The target was a DUF3892 domain-containing protein from Bradyrhizobium.

Target sequence: MAKRVRIRCINKTDRRSAHERIKNVGGLNSDGTRWKLSVKKTIRNLESREWEYYVEESGVTVEVIVATDGRHKYIKTTVDRIQPDNLLSLPEFP

Starting antibody Fv, numbered sequentially along each chain: VH: EVQLVESGGGLVQPGGSLRLSCAASGLTFSKYAMSWVRQAPGKGLEWVSVFFPIGITVNADSVKGRFTISRDNSKNTLYLQMNSLRAEDTAVYYCARHGLNSAMDVWGQGTTVTVSS VL: DIQMTQSPSSLSASVGDRVTITCRASQSVGFSLNWYQQKPGKAPKLLIYAADTLESGVPSRFSGSGSGTDFTLTISSLQPEDFAIYYCQEYNVDTGRSTFGPGTKVDIK

In silico complex, binder last:
Amino acid sequence: MAKRVRIRCINKTDRRSAHERIKNVGGLNSDGTRWKLSVKKTIRNLESREWEYYVEESGVTVEVIVATDGRHKYIKTTVDRIQPDNLLSLPEFP
Amino acid sequence: EVQLVESGGGLVQPGGSLRLSCAASGLTFSKYAMSWVRQAPGKGLEWVSVFFPIGITVNADSVKGRFTISRDNSKNTLYLQMNSLRAEDTAVYYCARHGLNSAMDVWGQGTTVTVSS
Amino acid sequence: DIQMTQSPSSLSASVGDRVTITCRASQSVGFSLNWYQQKPGKAPKLLIYAADTLESGVPSRFSGSGSGTDFTLTISSLQPEDFAIYYCQEYNVDTGRSTFGPGTKVDIK
Repeated sequence: MAKRVRIRCINKTDRRSAHERIKNVGGLNSDGTRWKLSVKKTIRNLESREWEYYVEESGVTVEVIVATDGRHKYIKTTVDRIQPDNLLSLPEFP
Repeated sequence: EVQLVESGGGLVQPGGSLRLSCAASGLTFSKYAMSWVRQAPGKGLEWVSVFFPIGITVNADSVKGRFTISRDNSKNTLYLQMNSLRAEDTAVYYCARHGLNSAMDVWGQGTTVTVSS
Repeated sequence: DIQMTQSPSSLSASVGDRVTITCRASQSVGFSLNWYQQKPGKAPKLLIYAADTLESGVPSRFSGSGSGTDFTLTISSLQPEDFAIYYCQEYNVDTGRSTFGPGTKVDIK
């Protein structure tokens, strides 16, 4: 059974390509502990099928998936088009 | 600067009790999980107990039912109440803060507990 | 409970050597694997978290790799101050428990 984890925050880059815009994702576990992973590690976790990630806004839960632009893998939500805009709207870590 | 200072160690007889304290400066305990980790003489590290930001606690099986971790946020102090002490509880006891990915990124210097008749 | 093993239990090496230490978890921990260094009489010091992320202030000769069950700490060119005991530690998100590996002692040859 996959572990479900909420992404609450990100680190962005100044890049514009969908696969380059997010550096890290992170959040709080249900026990209140903090976590942070690179996009690369997040993709590996998603592809292992041992982990699931989601975002939540105003009571609405949206799943995070691995996407590709033909050459590069990145992450986005299921309701994003090419750009991971729903992830990009999250607060940044320090 | 973040510092953790343990106290309360000492010599105690088997079956006895002892309470360890860990005073923090430079951090607010309520935002971090905090653990006790012990090390018997010449042995490796053993995680003992954790207090989570939401108030839940977890103990290692080796101390379950005998040790109780607690926290006083107003004093920025973590405690470990140790009851029914055994010779195998003899160790240096470290207080540690969990940072990102539950890595213990700040450690105290430890307090020594000796359980001996 | 997750069982942790480390290999080797001890090794002797010379300054300048490449040193590799492995850690194995009895079940997958994803990237929730951290590495610590401990010198005699001192508290442990965090080196690497999330399998491969170097803690601030840690020399770049230290690196980590792995995911799931198998993890490696590498010291690319051993220095005199690197003679110590190295521990891995997993965190189990489901139970809130942590487990340290038994340690690997790195001694002067």

All structures and binding effects described here were predicted from modelled interfaces, and none was measured.

The heavy A103K variant looked, in the model, like a far better binder than the starting design, and it became the incumbent. Neither alanine nor lysine made steady contact with the target from this CDR-H3 position, but nearby heavy L100 gained packing against target W35. The lysine may have acted indirectly by reshaping the loop, although the contacts did not fully explain so large an effect.

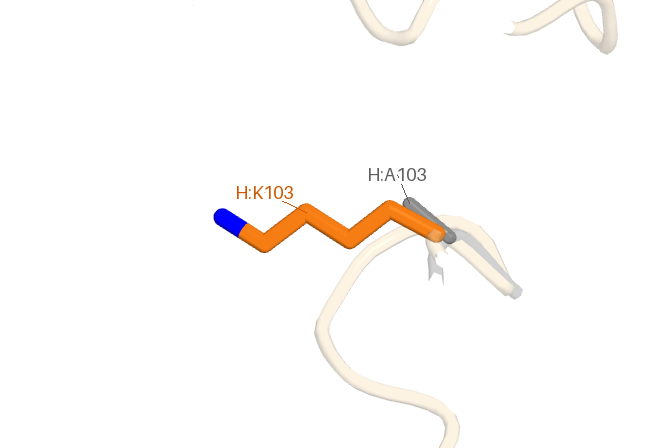
Heavy A103K, with no target residue near enough to draw; close-ups show old side chains in gray, new ones in orange and target residues in blue. These views use one predicted model apiece and draw its polar contacts as dashes; the discussion ignores those that don't recur across predictions.

With heavy I54T and light V93A together, predicted binding improved, and both changes were carried forward. In CDR-H2, isoleucine had only packed against target D31, whereas threonine kept that packing and added hydrogen bonding to the D31 backbone. In CDR-L3, a faint contact with target K3 gave way to faint ones with target N29 and D31. A small polar residue plausibly suited this polar target loop, but the candidate did not separate the two changes.

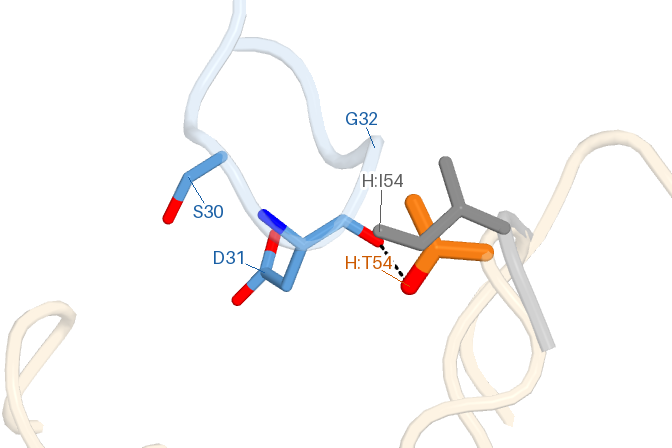
Heavy I54T beside target S30, D31 and G32.

In silico, the affinity of the candidate carrying heavy I56F and N101F declined sharply relative to the incumbent, which was retained. Heavy I56 had only grazed target D31, but heavy N101 had hydrogen-bonded to the backbone of target R34 and K36. The variant could not be placed with confidence, so disruption of this CDR-H3 attachment to a target strand was only a possible cause.

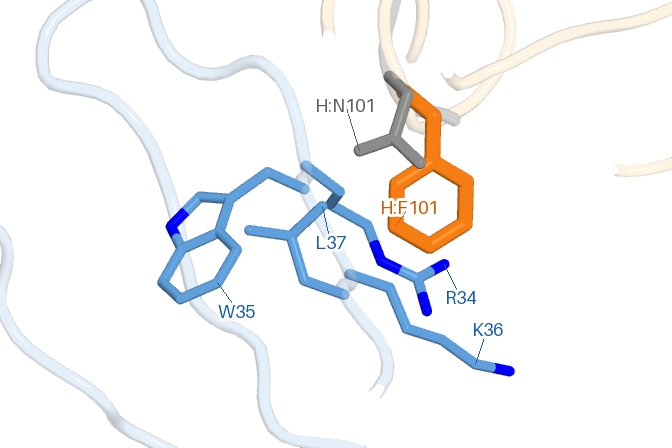
Heavy N101F near target R34, W35, K36 and L37, with the variant laid onto the earlier design's pose.

Our model estimated that heavy T54M greatly diminished binding, and the change was discarded. Methionine packed against target G32 but lost threonine's packing and hydrogen bonds at target D31. Like the original isoleucine, it had no hydroxyl, which supported the inference that this position favored a short, hydrogen-bonding side chain.

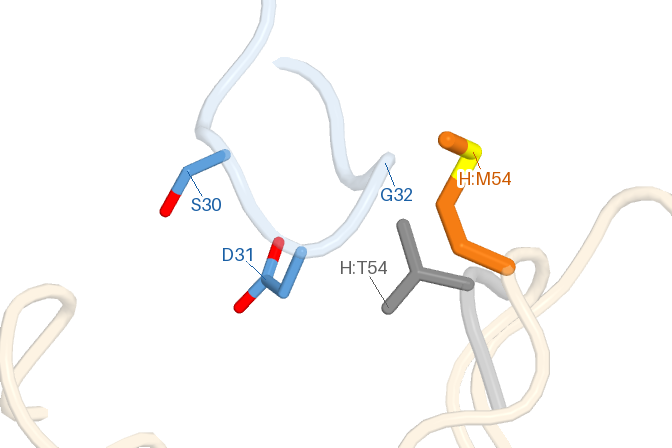
Heavy T54M beside target S30, D31 and G32.

The light T53D variant was predicted to be a better binder than the incumbent and replaced it. The CDR-L2 threonine had hydrogen-bonded to K41 in a target helix, and aspartate formed a salt bridge there instead. Light D52 already paired with that lysine, so the added negative charge probably reinforced an existing electrostatic match.

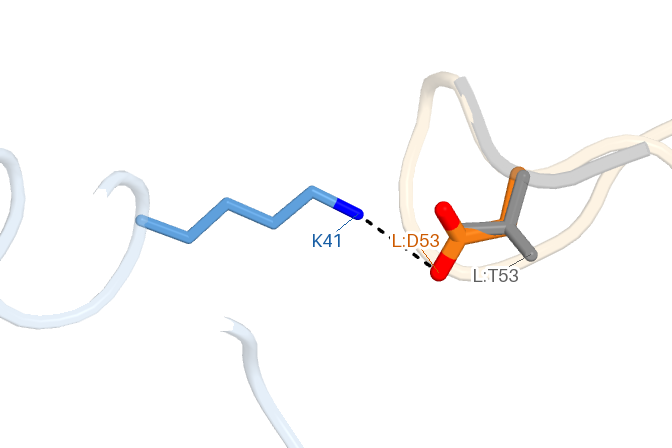
Light T53D beside target K41.

When heavy F52V was combined with light A50S and D53M, predicted binding suffered, and the incumbent stood. The smaller valine in CDR-H2 still packed against target D31 but no longer against T33. Light S50 preserved the backbone hydrogen bond to target K41, whereas methionine reduced the salt bridge with that lysine to a marginal contact. Either loss could have contributed, and new packing of heavy P53 against target T33 and light A93 against target N29 did not compensate.

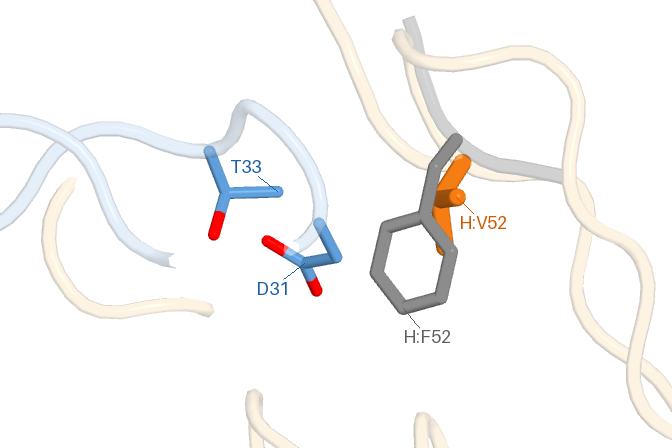
Heavy F52V beside target D31 and T33.

The computed affinity of the heavy S102F variant was on par with that of the incumbent, and the change was not adopted. Serine in CDR-H3 had scarcely reached target T33, while phenylalanine packed against it. The ring was evidently accommodated, but the extra contact brought no clear benefit by itself.

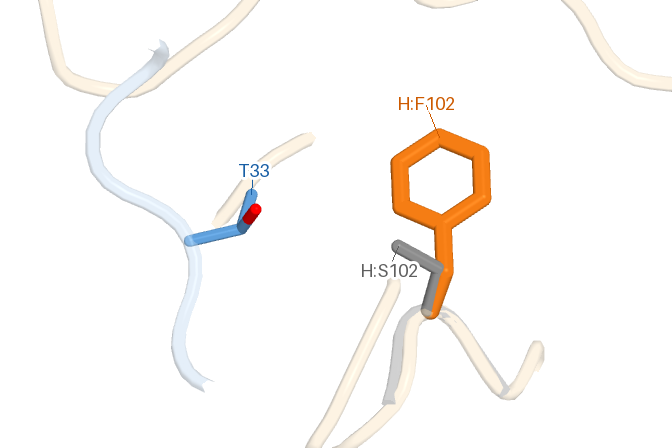
Heavy S102F beside target T33.

The model indicated that light V29L with D53Q greatly weakened binding, so neither was kept. Leucine in CDR-L1, like valine, only brushed target W51. Neutral glutamine gave up the salt bridge and hardly contacted target K41. This echoed the methionine result and suggested that the charge mattered, although leucine could also have disturbed its own loop.

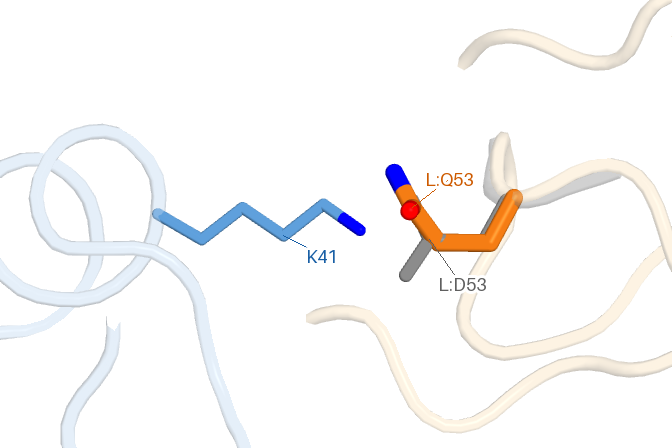
Light D53Q beside target K41.

The light E55Q variant looked like neither a better nor a worse binder in the model, leaving the incumbent in place. Neither residue made steady contact with the target. Negative charge in CDR-L2 therefore seemed useful mainly where it could reach a basic partner.

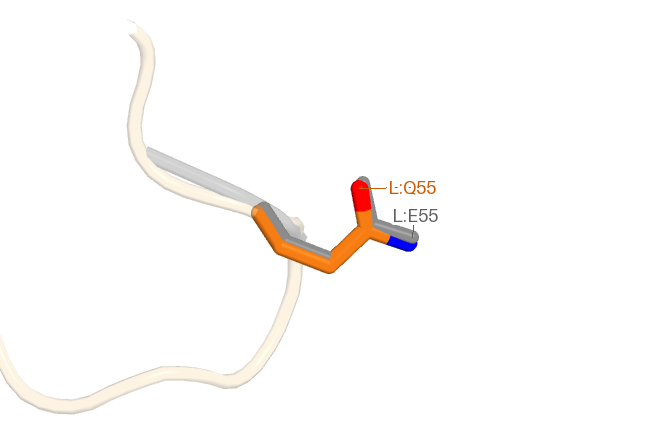
Light E55Q, with no target residue near enough to draw.

For heavy P53V and S102F combined with light N92D, predicted binding improved, and all three entered the incumbent. Valine traded proline's packing against target G32 for a slight contact with D31. Heavy F102 again packed against target T33, and light position 92 remained at the fringe of target K3. Elsewhere, light F31 gained packing against target L37, light S67 packed against target R44 and light Y91 hydrogen-bonded to target N29, while heavy F52 lost its packing against target T33. Since S102F alone had been neutral, the gain probably required at least one other change, perhaps through a small adjustment across the interface.

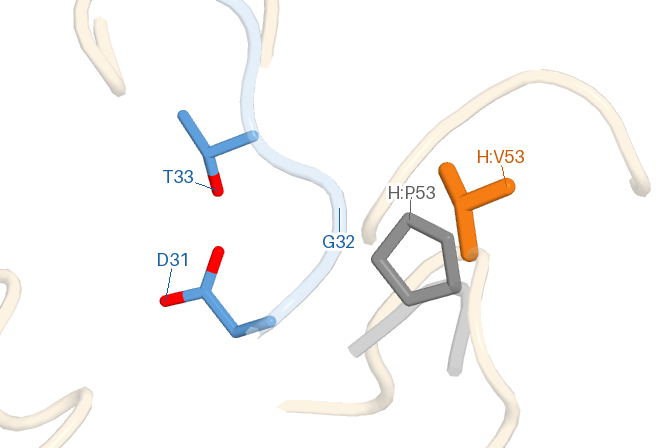
Heavy P53V beside target D31, G32 and T33.

In silico, light F31Y left affinity about level with the incumbent's, and phenylalanine was retained. Both CDR-L1 rings packed against target L37, K41, R44 and N45, so the added hydroxyl appeared to be tolerated without being useful. The framework residue light S67 lost its hydrogen bond and packing with target R44 at no evident net cost.

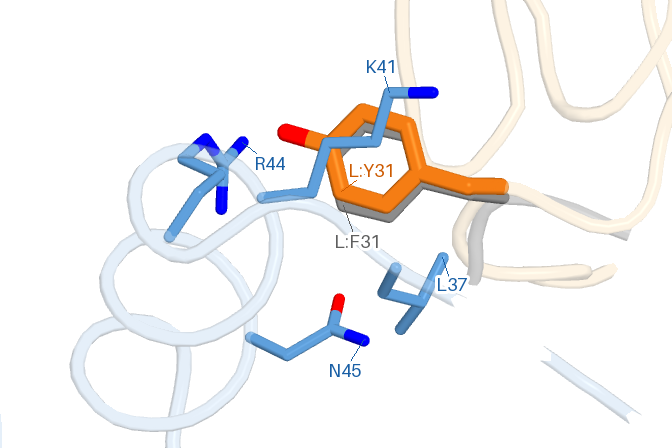
Light F31Y against target L37, K41, R44 and N45.

Our model estimated that heavy L100E with light V29I and A93G severely diminished binding, and the candidate was dropped. Glutamate formed a salt bridge with target K36 and still packed against R34 and K36, but lost leucine's contact with W35. Light I29 stayed marginal to target W51, and glycine exchanged packing against target N29 for a backbone hydrogen bond to S30. The contacts recently gained by light F31, S67 and Y91 also disappeared. The new polar interactions apparently could not offset these losses, though no single change could be blamed.

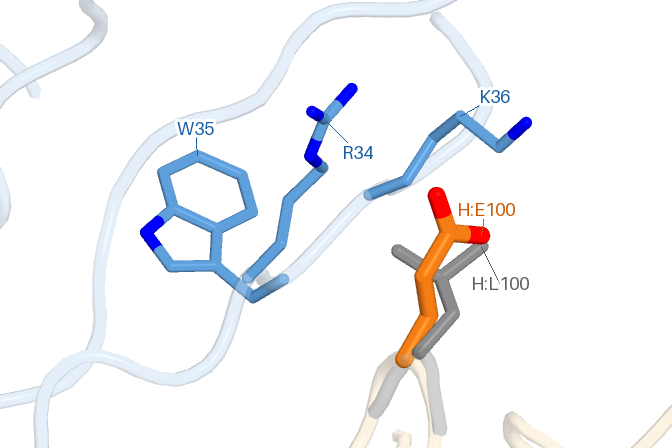
Heavy L100E beside target R34, W35 and K36.

The candidate with heavy N101E and F102K was predicted to be a far worse binder than the incumbent and was set aside. It put charges where asparagine had bonded to the backbone of target R34 and K36 and phenylalanine had packed against target T33. No reliable binding pose emerged, so the fate of individual contacts was unknown.

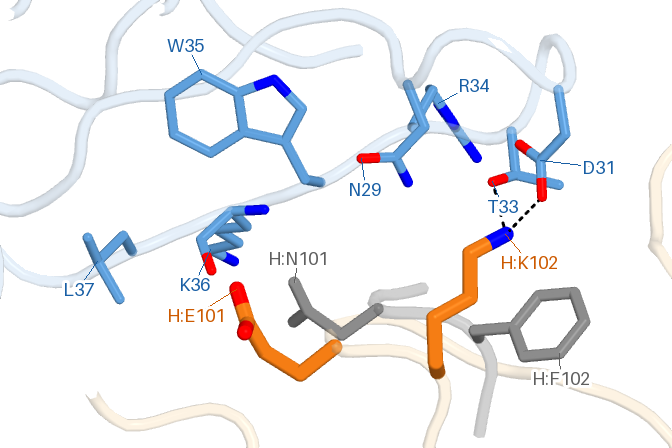
Heavy N101E and F102K near target N29, D31 and T33 through L37.

With heavy F52L and N101Y, predicted binding suffered badly, and the incumbent was unchanged. Heavy F52 had packed against target D31, and heavy N101 had held the target strand, but the variant's placement was again uncertain. Every candidate replacing this asparagine had behaved this way, suggesting that it was an anchor, although each also carried a second change.

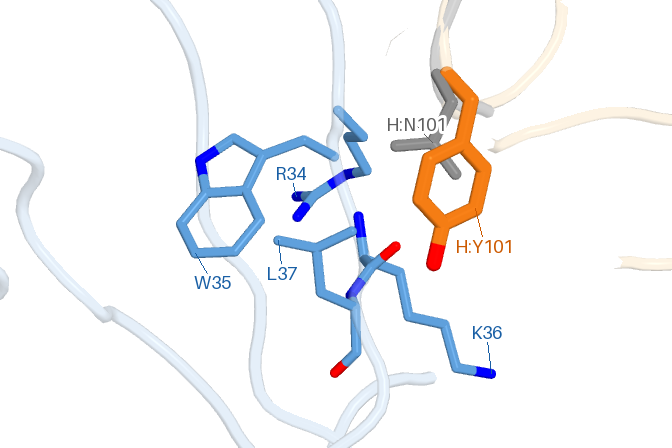
Heavy N101Y near target R34, W35, K36 and L37, with the variant laid onto the earlier design's pose.

The computed affinity of the light Y91F, D94E and G96L variant fell far below the incumbent's, and none of these CDR-L3 changes was kept. Tyrosine had hydrogen-bonded to target N29, D31 and T33 and packed against T33, whereas phenylalanine, lacking the hydroxyl, only grazed N29 and D31. The longer glutamate packed against target K3 without aspartate's salt bridge, and leucine turned a faint contact with target D31 into packing. Heavy F52 regained packing, while heavy F102, light F31 and light S67 each lost some. The missing polar interactions were a likely, though not isolated, cause.

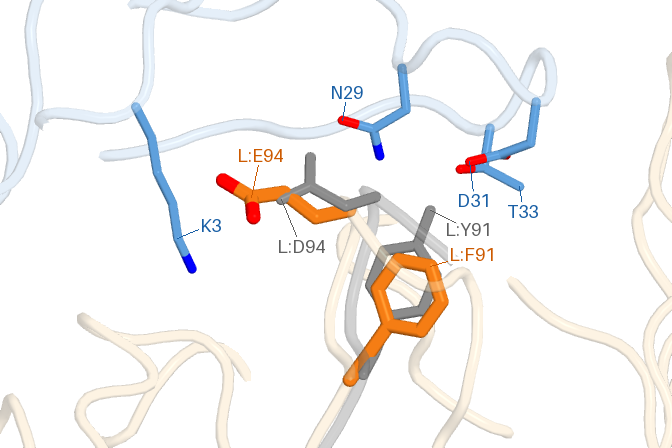
Light Y91F and D94E near target K3, N29, D31 and T33.

The model indicated that heavy V53F with F102S greatly reduced binding, so the incumbent stood. Heavy F53 packed against target G32 and made a backbone hydrogen bond with D31, while serine replaced packing against target T33 with hydrogen bonds to N29, D31 and T33. Despite these and other new contacts, heavy T54 lost its packing and a hydrogen bond at target D31, and light S67 lost its packing against target R44. The bulky ring may have displaced the neighboring threonine.

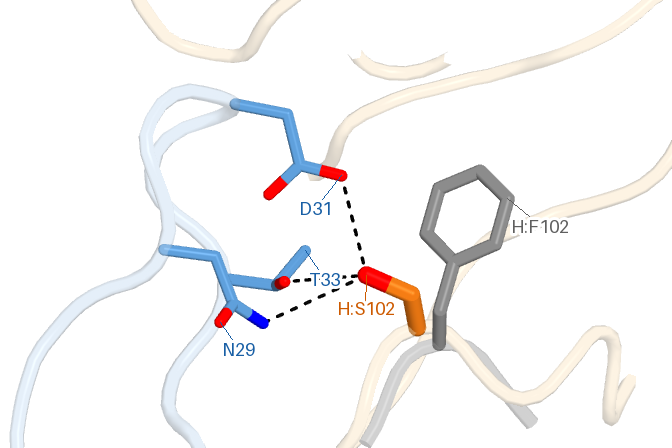
Heavy F102S beside target N29, D31 and T33.

The light A93V variant, a return to the starting residue, looked like a worse binder than the incumbent in the model and was rejected. Both side chains packed against target N29, but with valine, light Y91 lost its hydrogen bonds to target N29 and T33. Heavy F52 regained packing against target T33, and light S67 stopped packing against target R44. The branched side chain probably crowded the polar network around the tyrosine.

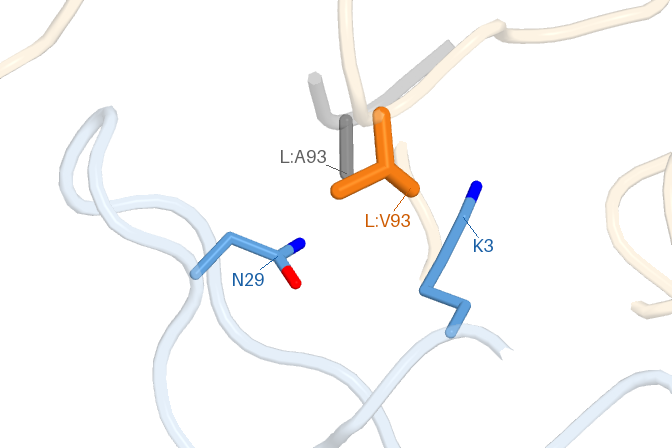
Light A93V near target K3 and N29.

The best design overall carried heavy P53V, I54T, S102F and A103K and light T53D, N92D and V93A. Its interface was modelled with confidence, and it was predicted to bind far better than the starting design.

Its sequence was: VH: EVQLVESGGGLVQPGGSLRLSCAASGLTFSKYAMSWVRQAPGKGLEWVSVFFVTGITVNADSVKGRFTISRDNSKNTLYLQMNSLRAEDTAVYYCARHGLNFKMDVWGQGTTVTVSS VL: DIQMTQSPSSLSASVGDRVTITCRASQSVGFSLNWYQQKPGKAPKLLIYAADDLESGVPSRFSGSGSGTDFTLTISSLQPEDFAIYYCQEYDADTGRSTFGPGTKVDIK

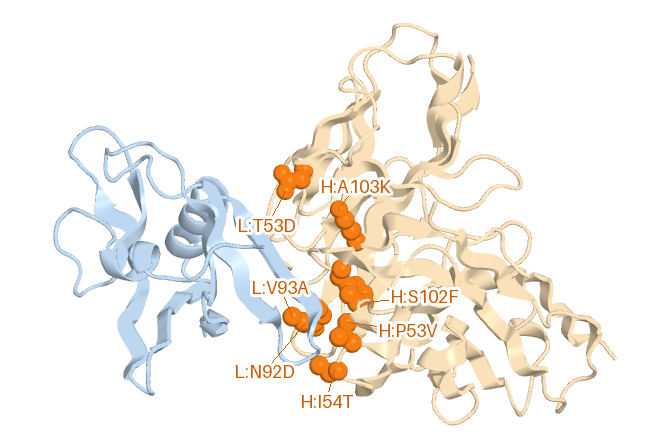
The whole final complex, with the target in pale blue, the binder in pale orange and side chains that differ from the start as orange spheres.

Overall, the predictions favored a binder that met the target's N29 to T33 segment with well-placed hydroxyls, from threonine at heavy 54 and tyrosine at light 91, with a small alanine at light 93 and aromatic packing from heavy F52 and F102. Along the target strand from R34 to K36, they favored hydrophobic leucine at heavy 100 and hydrogen-bonding asparagine at heavy 101, apparently supported by lysine at heavy 103. At the target helix, they favored aspartates at light 52 and 53 facing K41 and an aromatic ring at light 31. Light D94 paired with target K3, and light S28 hydrogen-bonded to target E50.

The predictions disfavored methionine at heavy 54 and valine at light 93. On the less direct evidence of combined changes, they also argued against replacing heavy N101, neutralizing light D53, removing the light Y91 hydroxyl, or placing a charge at heavy 100 or a large ring at heavy 53. New contacts generally did not improve predicted binding when they came at the expense of these established ones.